# Minibinder substitutions against a putative response regulator from Methanocella paludicola

This site on a putative response regulator from Methanocella paludicola posed a problem of mixed chemistry. Nonpolar side chains lay among acids on one hand and lysines and arginines on the other, so a binder had to cover a greasy patch while accommodating both kinds of charge.

Target sequence, possibly one domain of the protein: MGRGIAIVDDDKDLVDMYGKILKKRGLTVCFVAHDGHEAINKFAECNPKPSVVIMDNRLPSMHGVEATRKILKIEPKTRVIFLSADIKVENDALDAGAFIFLKKPASIYDIIKAIKSAC

Starting minibinder, 70 residues: QSLSLKEMLKRLKKPLAGTPQQKSFDHVEKKYEENEDDADDEDSEAYLEARSFIKQAEEKFKALGISFLQ

This is the structural model for those sequences.
């Protein structure tokens, strides 16, 4: 298990901004992905595995709930922080094994706090 | 109709008032105001926090059929 963070969201601008903020806070971004299948492939190839994945639900090839299940099947110790504008998926995300669900919009303060809780 | 980050944040205040996200908004607004000299630096934390929060809010309100940036 690595100390790194992966970011999965189809909004490339948002992913870029999160990456910059996390790096300014001394956190390592292992990879970014913009769809569910990309996320699974990069996660499978990543060594060491990221300790935290920030996951959005609305992804092109595979929704984040299913991507969460698949990631945790590969590495159960990874903590998934689910970040979504759709509160209706909260129970599905937690049932899939997400460590925590954050409702968009979330401040960077909220996101960093969640990352610290997951480590 | 290009809006500044300051104006975009200002427009978010009312729709987020009384919601669970109000405290998160208040934190973002305060940090932006306290770091106004950094507001035009796209690599500053104040800019990135404000812009990312607005981007997420746009996604939320678009899903609800509401626009605050018209």
């Amino acid at each position: 298990m690595g100390r790194g963070i992966a970011i999965v969201d189809d909004d490339k601008d948002l992913v870029d901004m999160y990456g910059k903020i996390l790096k300014k806070r001394g956190l390592t971004v292992c990879f970014v992905a913009h769809d569910g299948h990309e996320a699974i492939n990069k996660f499978a190839e990543c060594n060491p595995k990221p300790s935290v994945v920030i996951m959005d639900n609305r992804l092109p090839s595979m929704h984040g709930v299913e991507a969460t299940r698949k990631i945790l099947k590969i590495e159960p110790k990874t903590r998934v922080i689910f970040l979504s504008a759709d509160i209706k998926v909260e129970n599905d995300a937690l049932d899939a094994g997400a460590f925590i669900f954050l409702k968009k919009p979330a401040s960077i303060y909220d996101i960093i706090k969640a990352i610290k809780s997951a480590c | 109709q290009s809006l500044s980050l300051k104006e975009m944040l200002k427009r978010l205040k009312k729709p987020l008032a009384g919601t669970p996200q109000q405290k998160s908004f208040d934190h973002v607004e305060k940090k932006y105001e306290e770091n106004e000299d950094d507001a035009d630096d796209e690599d500053s934390e104040a800019y990135l926090e404000a812009r990312s929060f607005i981007k997420q809010a746009e996604e939320k309100f678009k899903a609800l059929g509401i626009s605050f940036l018209q």

All structures and binding outcomes here came from computation, and none was measured.

In the starting model, the binder's helix 3 lay across target Leu14, Met17, Tyr18 and Ile21 and the loop from Lys104 to Ser107. Its helix 2 reached target Pro105, Ser107, Tyr109 and Asp110. Each variant was made from, and compared with, the best design up to that point, called the parent sequence. All substitutions refer to the binder.

## P20E/Q21F

With P20E/Q21F, the binder was predicted to bind more avidly. Pro20 had made no steady contact, whereas Glu20 formed a salt bridge with target Lys103. Gln21 had touched only target Pro105, while Phe21 also lay against Lys103 and Lys104, whose long aliphatic stems can suit an aromatic ring. Either change could have supplied the gain, and both entered the parent sequence.

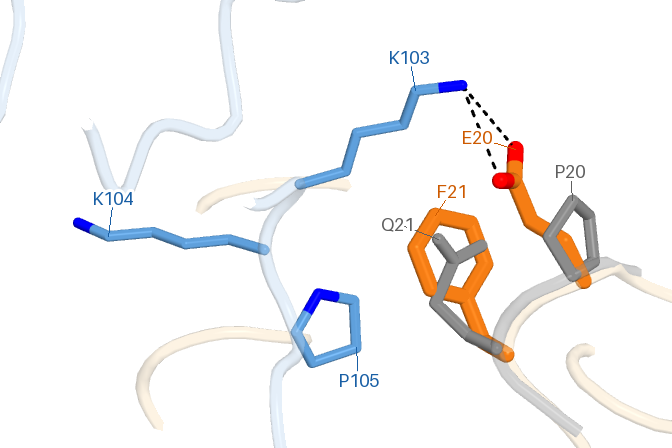
Q21F and P20E beside target Lys103, Lys104 and Pro105, with old side chains gray, new ones orange and target residues blue. Here and below, any dashes link polar atoms that lie close in one sampled model; the text counts only contacts that most of the models share.

## E20R/S24T/E45V

The E20R/S24T/E45V variant performed far worse than the parent sequence in the prediction. Arg20 put a positive charge beside target Lys103, Thr24 touched target Ser107 but lost the hydrogen bond to Asp110, and Val45 rested on target Lys24 without the salt bridge to Arg25. These polar losses probably added up.

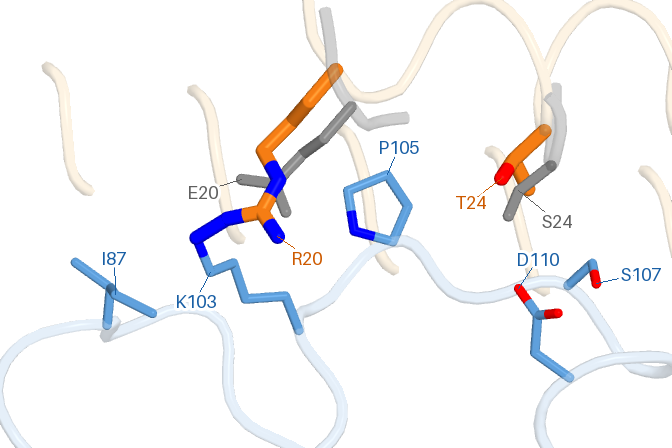
S24T and E20R with target Lys103, Pro105, Ser107 and Asp110.

## H27Q/A63L

For H27Q/A63L, the computed verdict was neutral. Gln27 kept the histidine's contact with target Tyr109 and added a hydrogen bond to Ser107. Leu63 reached target Ala85 and Asp86, where alanine had made no lasting contact. The extra contacts brought no evident benefit, and the parent sequence stayed unchanged.

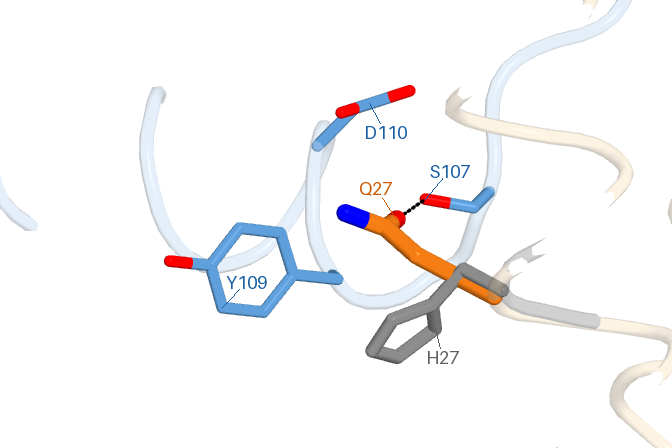
H27Q near target Ser107, Tyr109 and Asp110.

## E20D/L48A/K55R

The E20D/L48A/K55R substitutions severely compromised predicted affinity. The variant could not be placed reliably on the target, so only the old contacts offered clues. Leu48 had covered target Met17, Lys20, Ile21 and Lys24, a span too wide for alanine. The other two substitutions kept their charges but may have disturbed salt bridges to target Lys103 and Asp11.

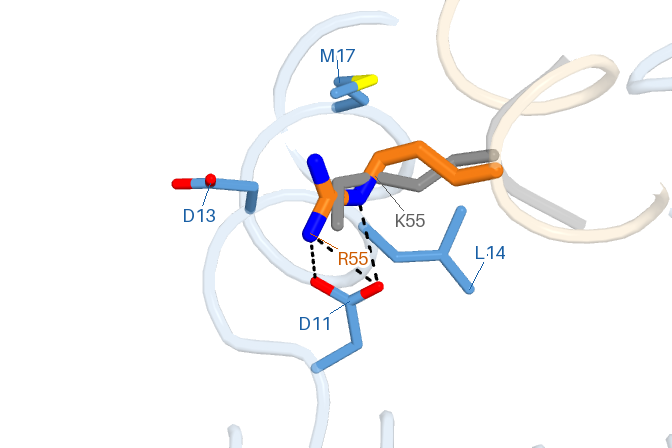
K55R with target Asp11, Asp13, Leu14 and Met17.

## E20D/S52Y

In variant E20D/S52Y, modelled binding was diminished. Asp20 still paired with target Lys103. Ser52 had rested on target Met17, whereas Tyr52 reached Leu14, Tyr18 and Ile108 and hydrogen-bonded to Tyr18. Meanwhile, binder Gln56 lost its own contacts with target Leu14 and Tyr18, suggesting that the large ring crowded out a useful neighbor.

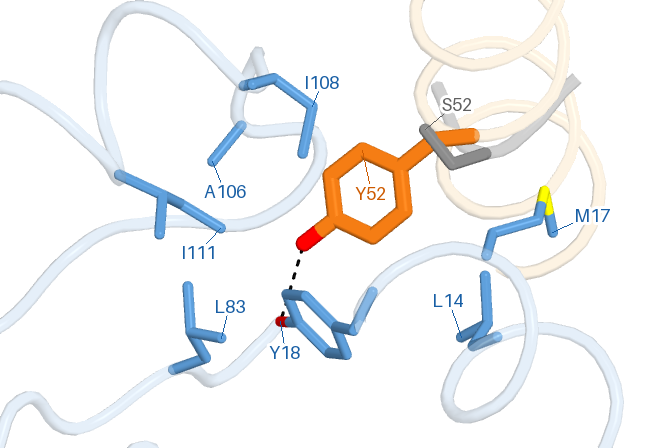
S52Y among target Leu14, Met17, Tyr18 and Ile108.

## S2R/M8A/E20P/K55Y

With S2R/M8A/E20P/K55Y, the binder was expected to bind less avidly. Positions 2 and 8 stayed off the interface, and Pro20 gave up the salt bridge to target Lys103. Tyr55 retained the lysine's packing and hydrogen-bonded to target Asp13, but could not pair ionically with Asp11. Binder Glu59 also lost its bridge to target Lys104, so weaker charge pairing was a plausible cause.

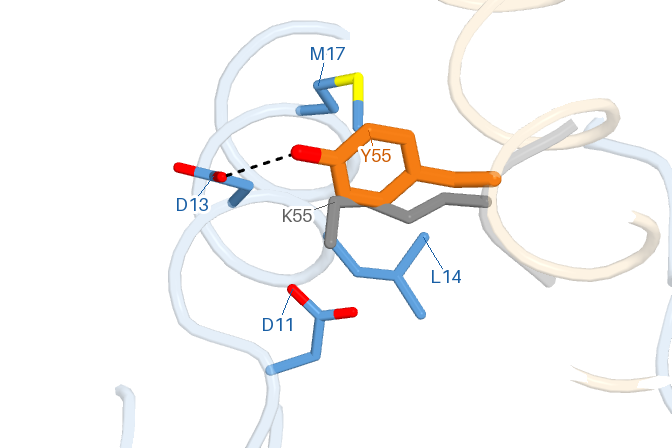
K55Y beside target Asp11, Asp13, Leu14 and Met17.

## L48W/R51V/F53K/K55Y

The L48W/R51V/F53K/K55Y variant was predicted to fare much worse than the parent sequence, and no dependable binding geometry emerged. Leu48, Arg51 and Lys55 had all touched target Met17, while Phe53 had covered target Pro105, Ala106 and Ser107. A bulky tryptophan or a charged lysine might have disrupted this largely nonpolar center, though no single cause could be separated.

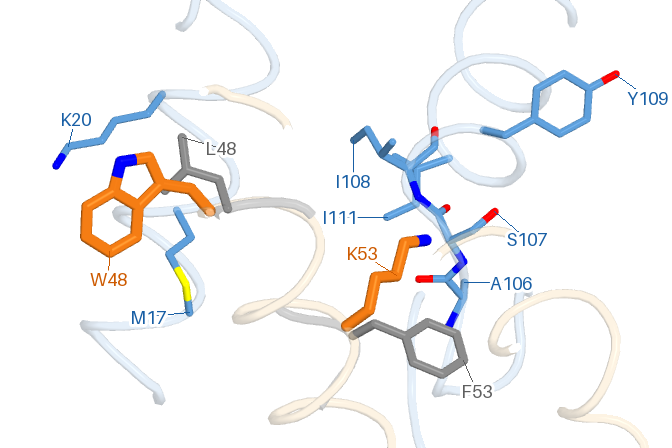
L48W and F53K, laid onto the earlier design's pose, with target Met17, Lys20, Ala106 and Ser107.

## F21M/S52K/K55R

For F21M/S52K/K55R, the computed verdict was a large loss, with the binder's position left uncertain. Met21 removed the ring that had lain along target Lys103 to Pro105, and Arg55 altered the partner of target Asp11. Lys52 introduced length and charge where serine had fitted against target Met17, which was probably costly on so nonpolar a surface.

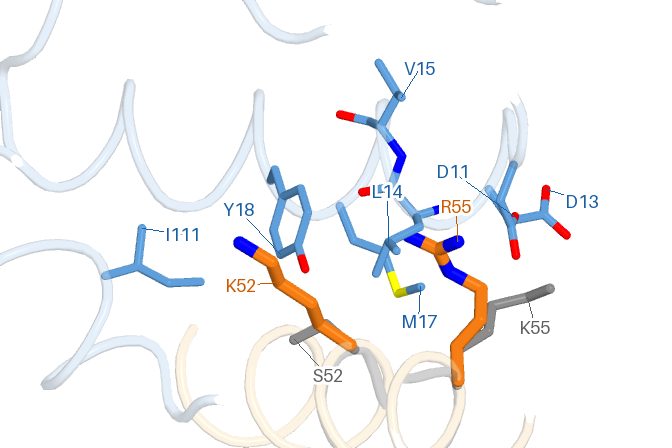
K55R and S52K, laid onto the earlier design's pose, near target Asp11, Leu14, Met17 and Tyr18.

## H27Q/S52A/A63L/L64Q

The H27Q/S52A/A63L/L64Q substitutions boosted predicted affinity. Gln27 again hydrogen-bonded to target Ser107, Leu63 met target Arg58 and Ala85, and position 64 remained out of contact. Ala52 touched target Tyr18 as well as Met17.

Since H27Q/A63L alone had been neutral, the gain appeared to depend on S52A, L64Q or both. Shedding a hydroxyl against nonpolar surface, while favoring the helix, made alanine an attractive explanation. All four were carried forward.

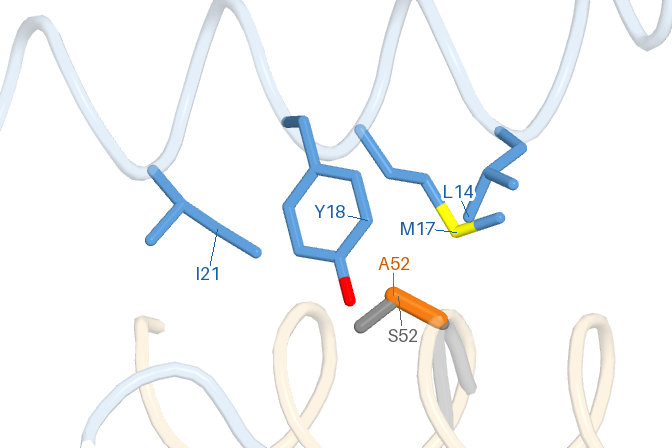
S52A facing target Leu14, Met17, Tyr18 and Ile21.

## Q27H/K60E

In variant Q27H/K60E, predicted binding was reduced. His27 kept the contact with target Tyr109 but lost the hydrogen bond to Ser107. Glu60 touched target Pro105, as lysine had. The earlier neutral result with H27Q/A63L cast some suspicion on the charge reversal at position 60, although that residue's contacts did not explain the loss.

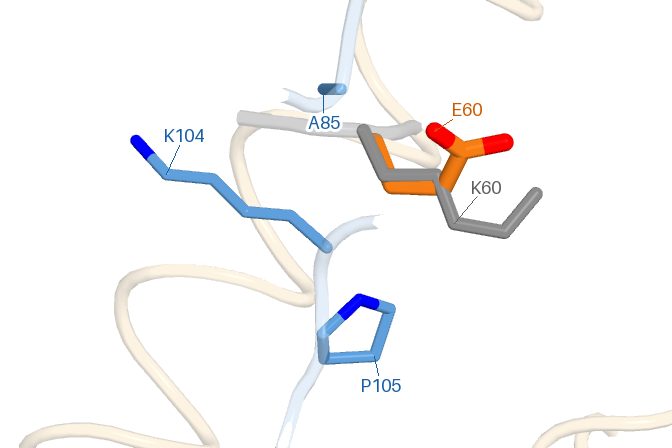
K60E near target Ala85, Lys104 and Pro105.

## E20P/F21Q/Q27H/K62S

With E20P/F21Q/Q27H/K62S, the binder was predicted to hold the target less tightly. Three positions reverted to their starting residues, removing the salt bridge to target Lys103, the ring's packing on target Lys103 and Lys104, and the hydrogen bond to target Ser107. Position 62 was off the interface throughout. The result supported the combined value of Glu20, Phe21 and Gln27.

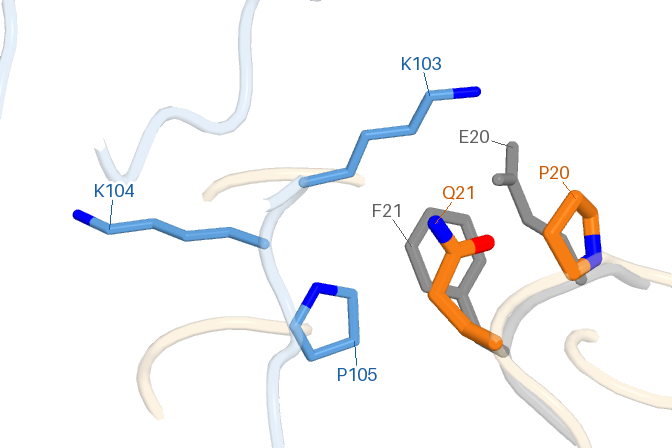
F21Q and E20P beside target Lys103, Lys104 and Pro105.

## E45Q/A52L/K55Y

The E45Q/A52L/K55Y variant fell below the parent sequence in the prediction. Gln45 only grazed target Lys24 and Arg25, and Tyr55 packed without an ionic partner, so the salt bridges to target Arg25 and Asp11 from these positions disappeared. Leu52 shifted from target Met17 to Leu14 and Ile21 while keeping Tyr18. As with Tyr52, binder Gln56 lost target Leu14, again suggesting crowding.

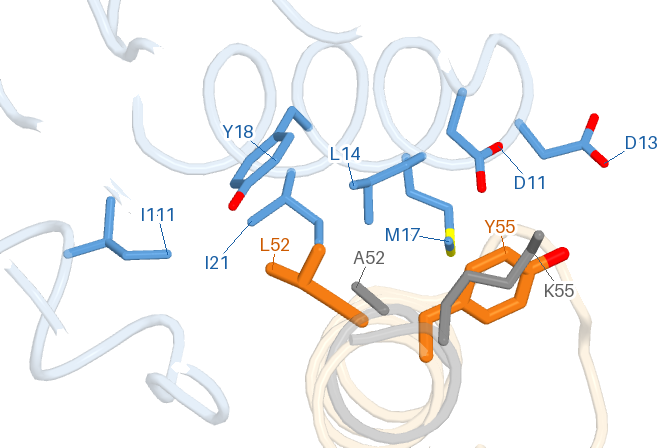
K55Y and A52L with target Asp11, Leu14, Met17, Tyr18 and Ile21.

## Q27D/Q56W/E59Y

For Q27D/Q56W/E59Y, the computed verdict was a heavy loss. Asp27 no longer engaged the target. Trp56 hydrogen-bonded to the backbone of target Pro105 but gave up the glutamine's bonds to Tyr18 and the Ala106 backbone. Tyr59 touched target Lys104 without the former salt bridge. The binder also shifted, separating Glu20 and Phe21 from target Lys103, perhaps because the two new rings did not fit the original arrangement.

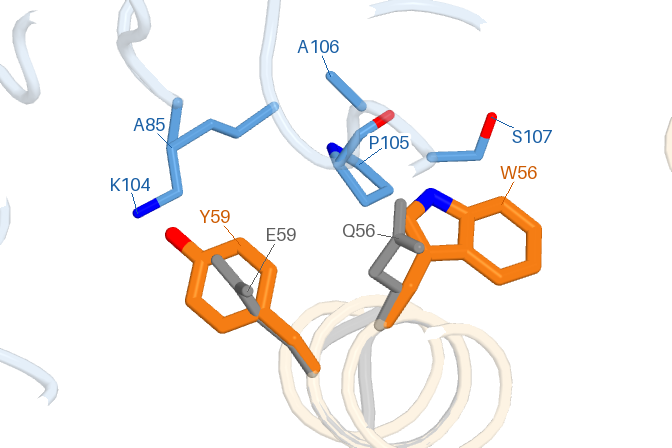
Q56W and E59Y with target Lys104, Pro105, Ala106 and Ser107, the old binder laid onto the new pose.

## P15A/E33K/I66R

The P15A/E33K/I66R substitutions raised predicted affinity. None of these positions held a steady target contact before or after, so the interface did not explain the gain. Replacing a proline in helix 1 may have steadied the fold, or the added positive charge may have helped. All three joined the parent sequence.

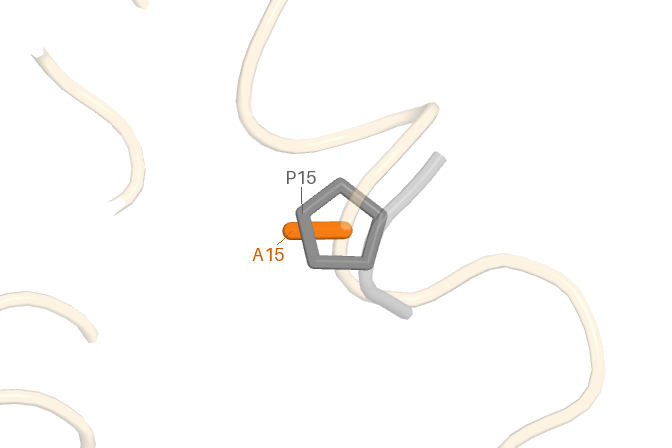
P15A, with no target residue close enough to be drawn.

## E20R/K31R/D43P/K60I

In variant E20R/K31R/D43P/K60I, modelled binding was sharply diminished. Arg20 again faced the like charge of target Lys103, and Pro43 kept a backbone hydrogen bond to target Lys24 but lost the salt bridge to Lys20. Arg31 reached target Tyr109, and Ile60 spread from target Pro105 onto Ala85 and Lys104. This added packing apparently could not offset the poorer charge pairing or the loss of helix 2's hydrogen bonds to target Ser107 and Asp110.

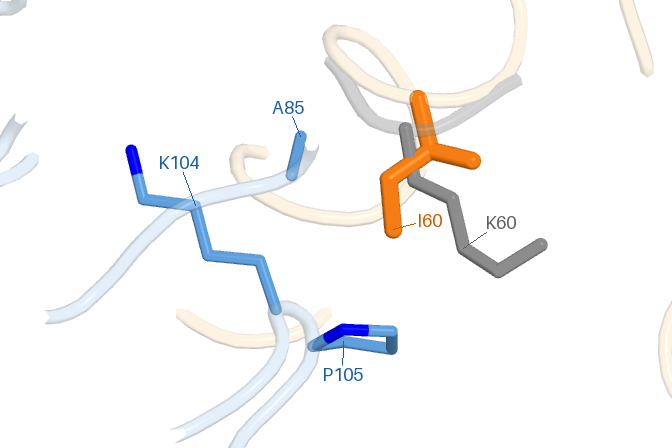
K60I against target Ala85, Lys104 and Pro105.

## E49Y/A52V

With E49Y/A52V, the binder was expected to bind much as before. Tyr49 traded the salt bridge to target Arg25 for a hydrogen bond, kept Ile21 and Ile108, and reached Tyr109. Val52 touched target Leu14 and Tyr18 in addition to Met17. A modestly larger residue thus seemed tolerable at position 52, at least alongside Tyr49. Neither substitution was kept.

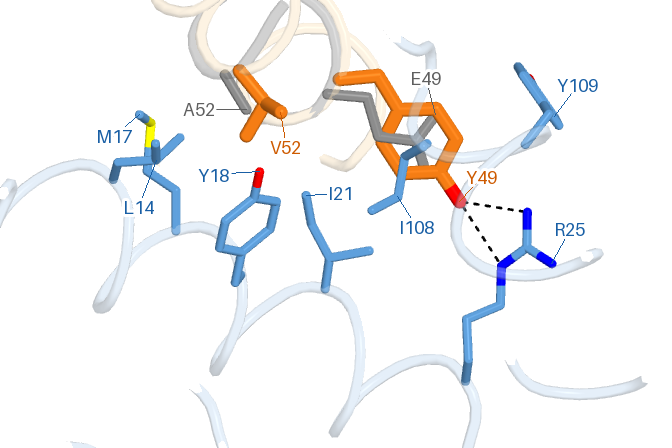
E49Y and A52V with target Leu14, Met17, Tyr18, Arg25, Ile108 and Tyr109.

## D43N/E49D/L63M

The D43N/E49D/L63M variant was computed to perform on par with the parent sequence and was not adopted. Asn43 retained the backbone hydrogen bond to target Lys24 but not the bridge to Lys20. Asp49 exchanged its link to target Arg25 for a hydrogen bond to the Ile108 backbone, and Met63 added target Asp86 to the leucine's contacts. Both lost salt bridges therefore looked dispensable in this combination.

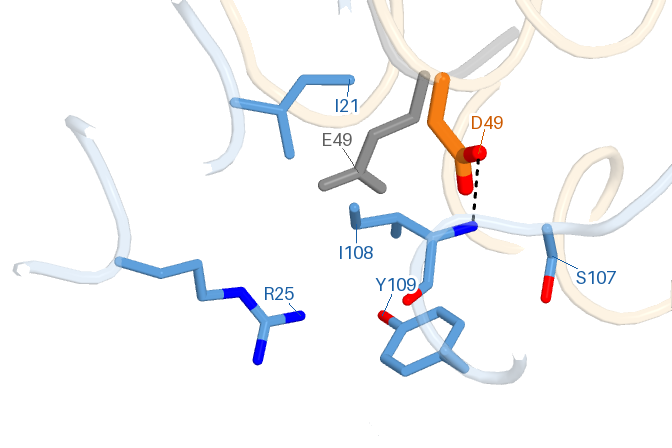
E49D near target Ile21, Arg25, Ile108 and Tyr109.

## F21L/S24R/L48A/R51M

For F21L/S24R/L48A/R51M, the computed verdict was a steep loss. Leu21 kept only target Pro105, Ala48 lost target Lys20, and Met51 touched target Met17 as arginine had. Arg24 turned the hydrogen bond with target Asp110 into a salt bridge, yet binder Gln27 and Val28 lost their contacts with target Ser107. Thinner packing and a loosened helix 2 probably outweighed the new ion pair.

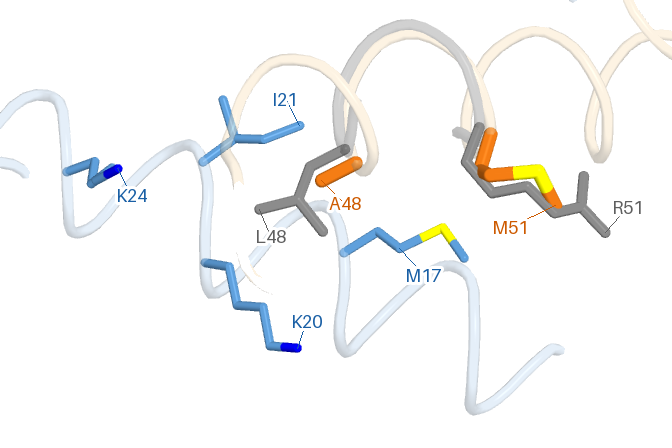
L48A and R51M with target Met17, Lys20, Ile21 and Lys24.

## The best design and what the predictions favored

The best design combined P20E/Q21F, H27Q/S52A/A63L/L64Q and P15A/E33K/I66R. It was predicted to bind far better than the starting design, with a confidently modelled interface.

Final sequence: QSLSLKEMLKRLKKALAGTEFQKSFDQVEKKYKENEDDADDEDSEAYLEARAFIKQAEEKFKLQGRSFLQ

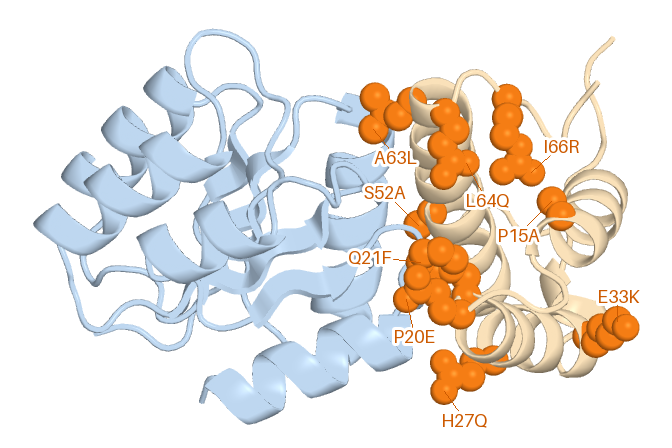
The final complex, with the target pale blue, the binder pale orange and side chains that differ from the start shown as orange spheres.

Because substitutions came in groups, preferences at single positions remained inferences. At the center, the predictions favored nonpolar cover from binder Leu48 over target Met17 and Ile21, and from Phe53 and Phe21 along the target loop around Pro105. Position 52 suited a small residue such as alanine or possibly valine, beside a Gln56 that hydrogen-bonded to target Tyr18 and the Ala106 backbone.

Around that center, they favored complementary charges: binder Glu20 for target Lys103, Glu45 for target Arg25, Lys55 for target Asp11 and Glu59 for target Lys104. Binder Ser24 and Gln27 supplied hydrogen bonds to target Asp110 and Ser107, while positions 43, 49 and 63 allowed some variation.

The predictions argued against a positive charge at binder position 20, long or bulky residues at 52, large rings at 56 and 59 together, and replacing Phe21, Leu48 or Lys55. Added contacts were seldom worthwhile when they came at the expense of a neighbor's hydrogen bonds or packing.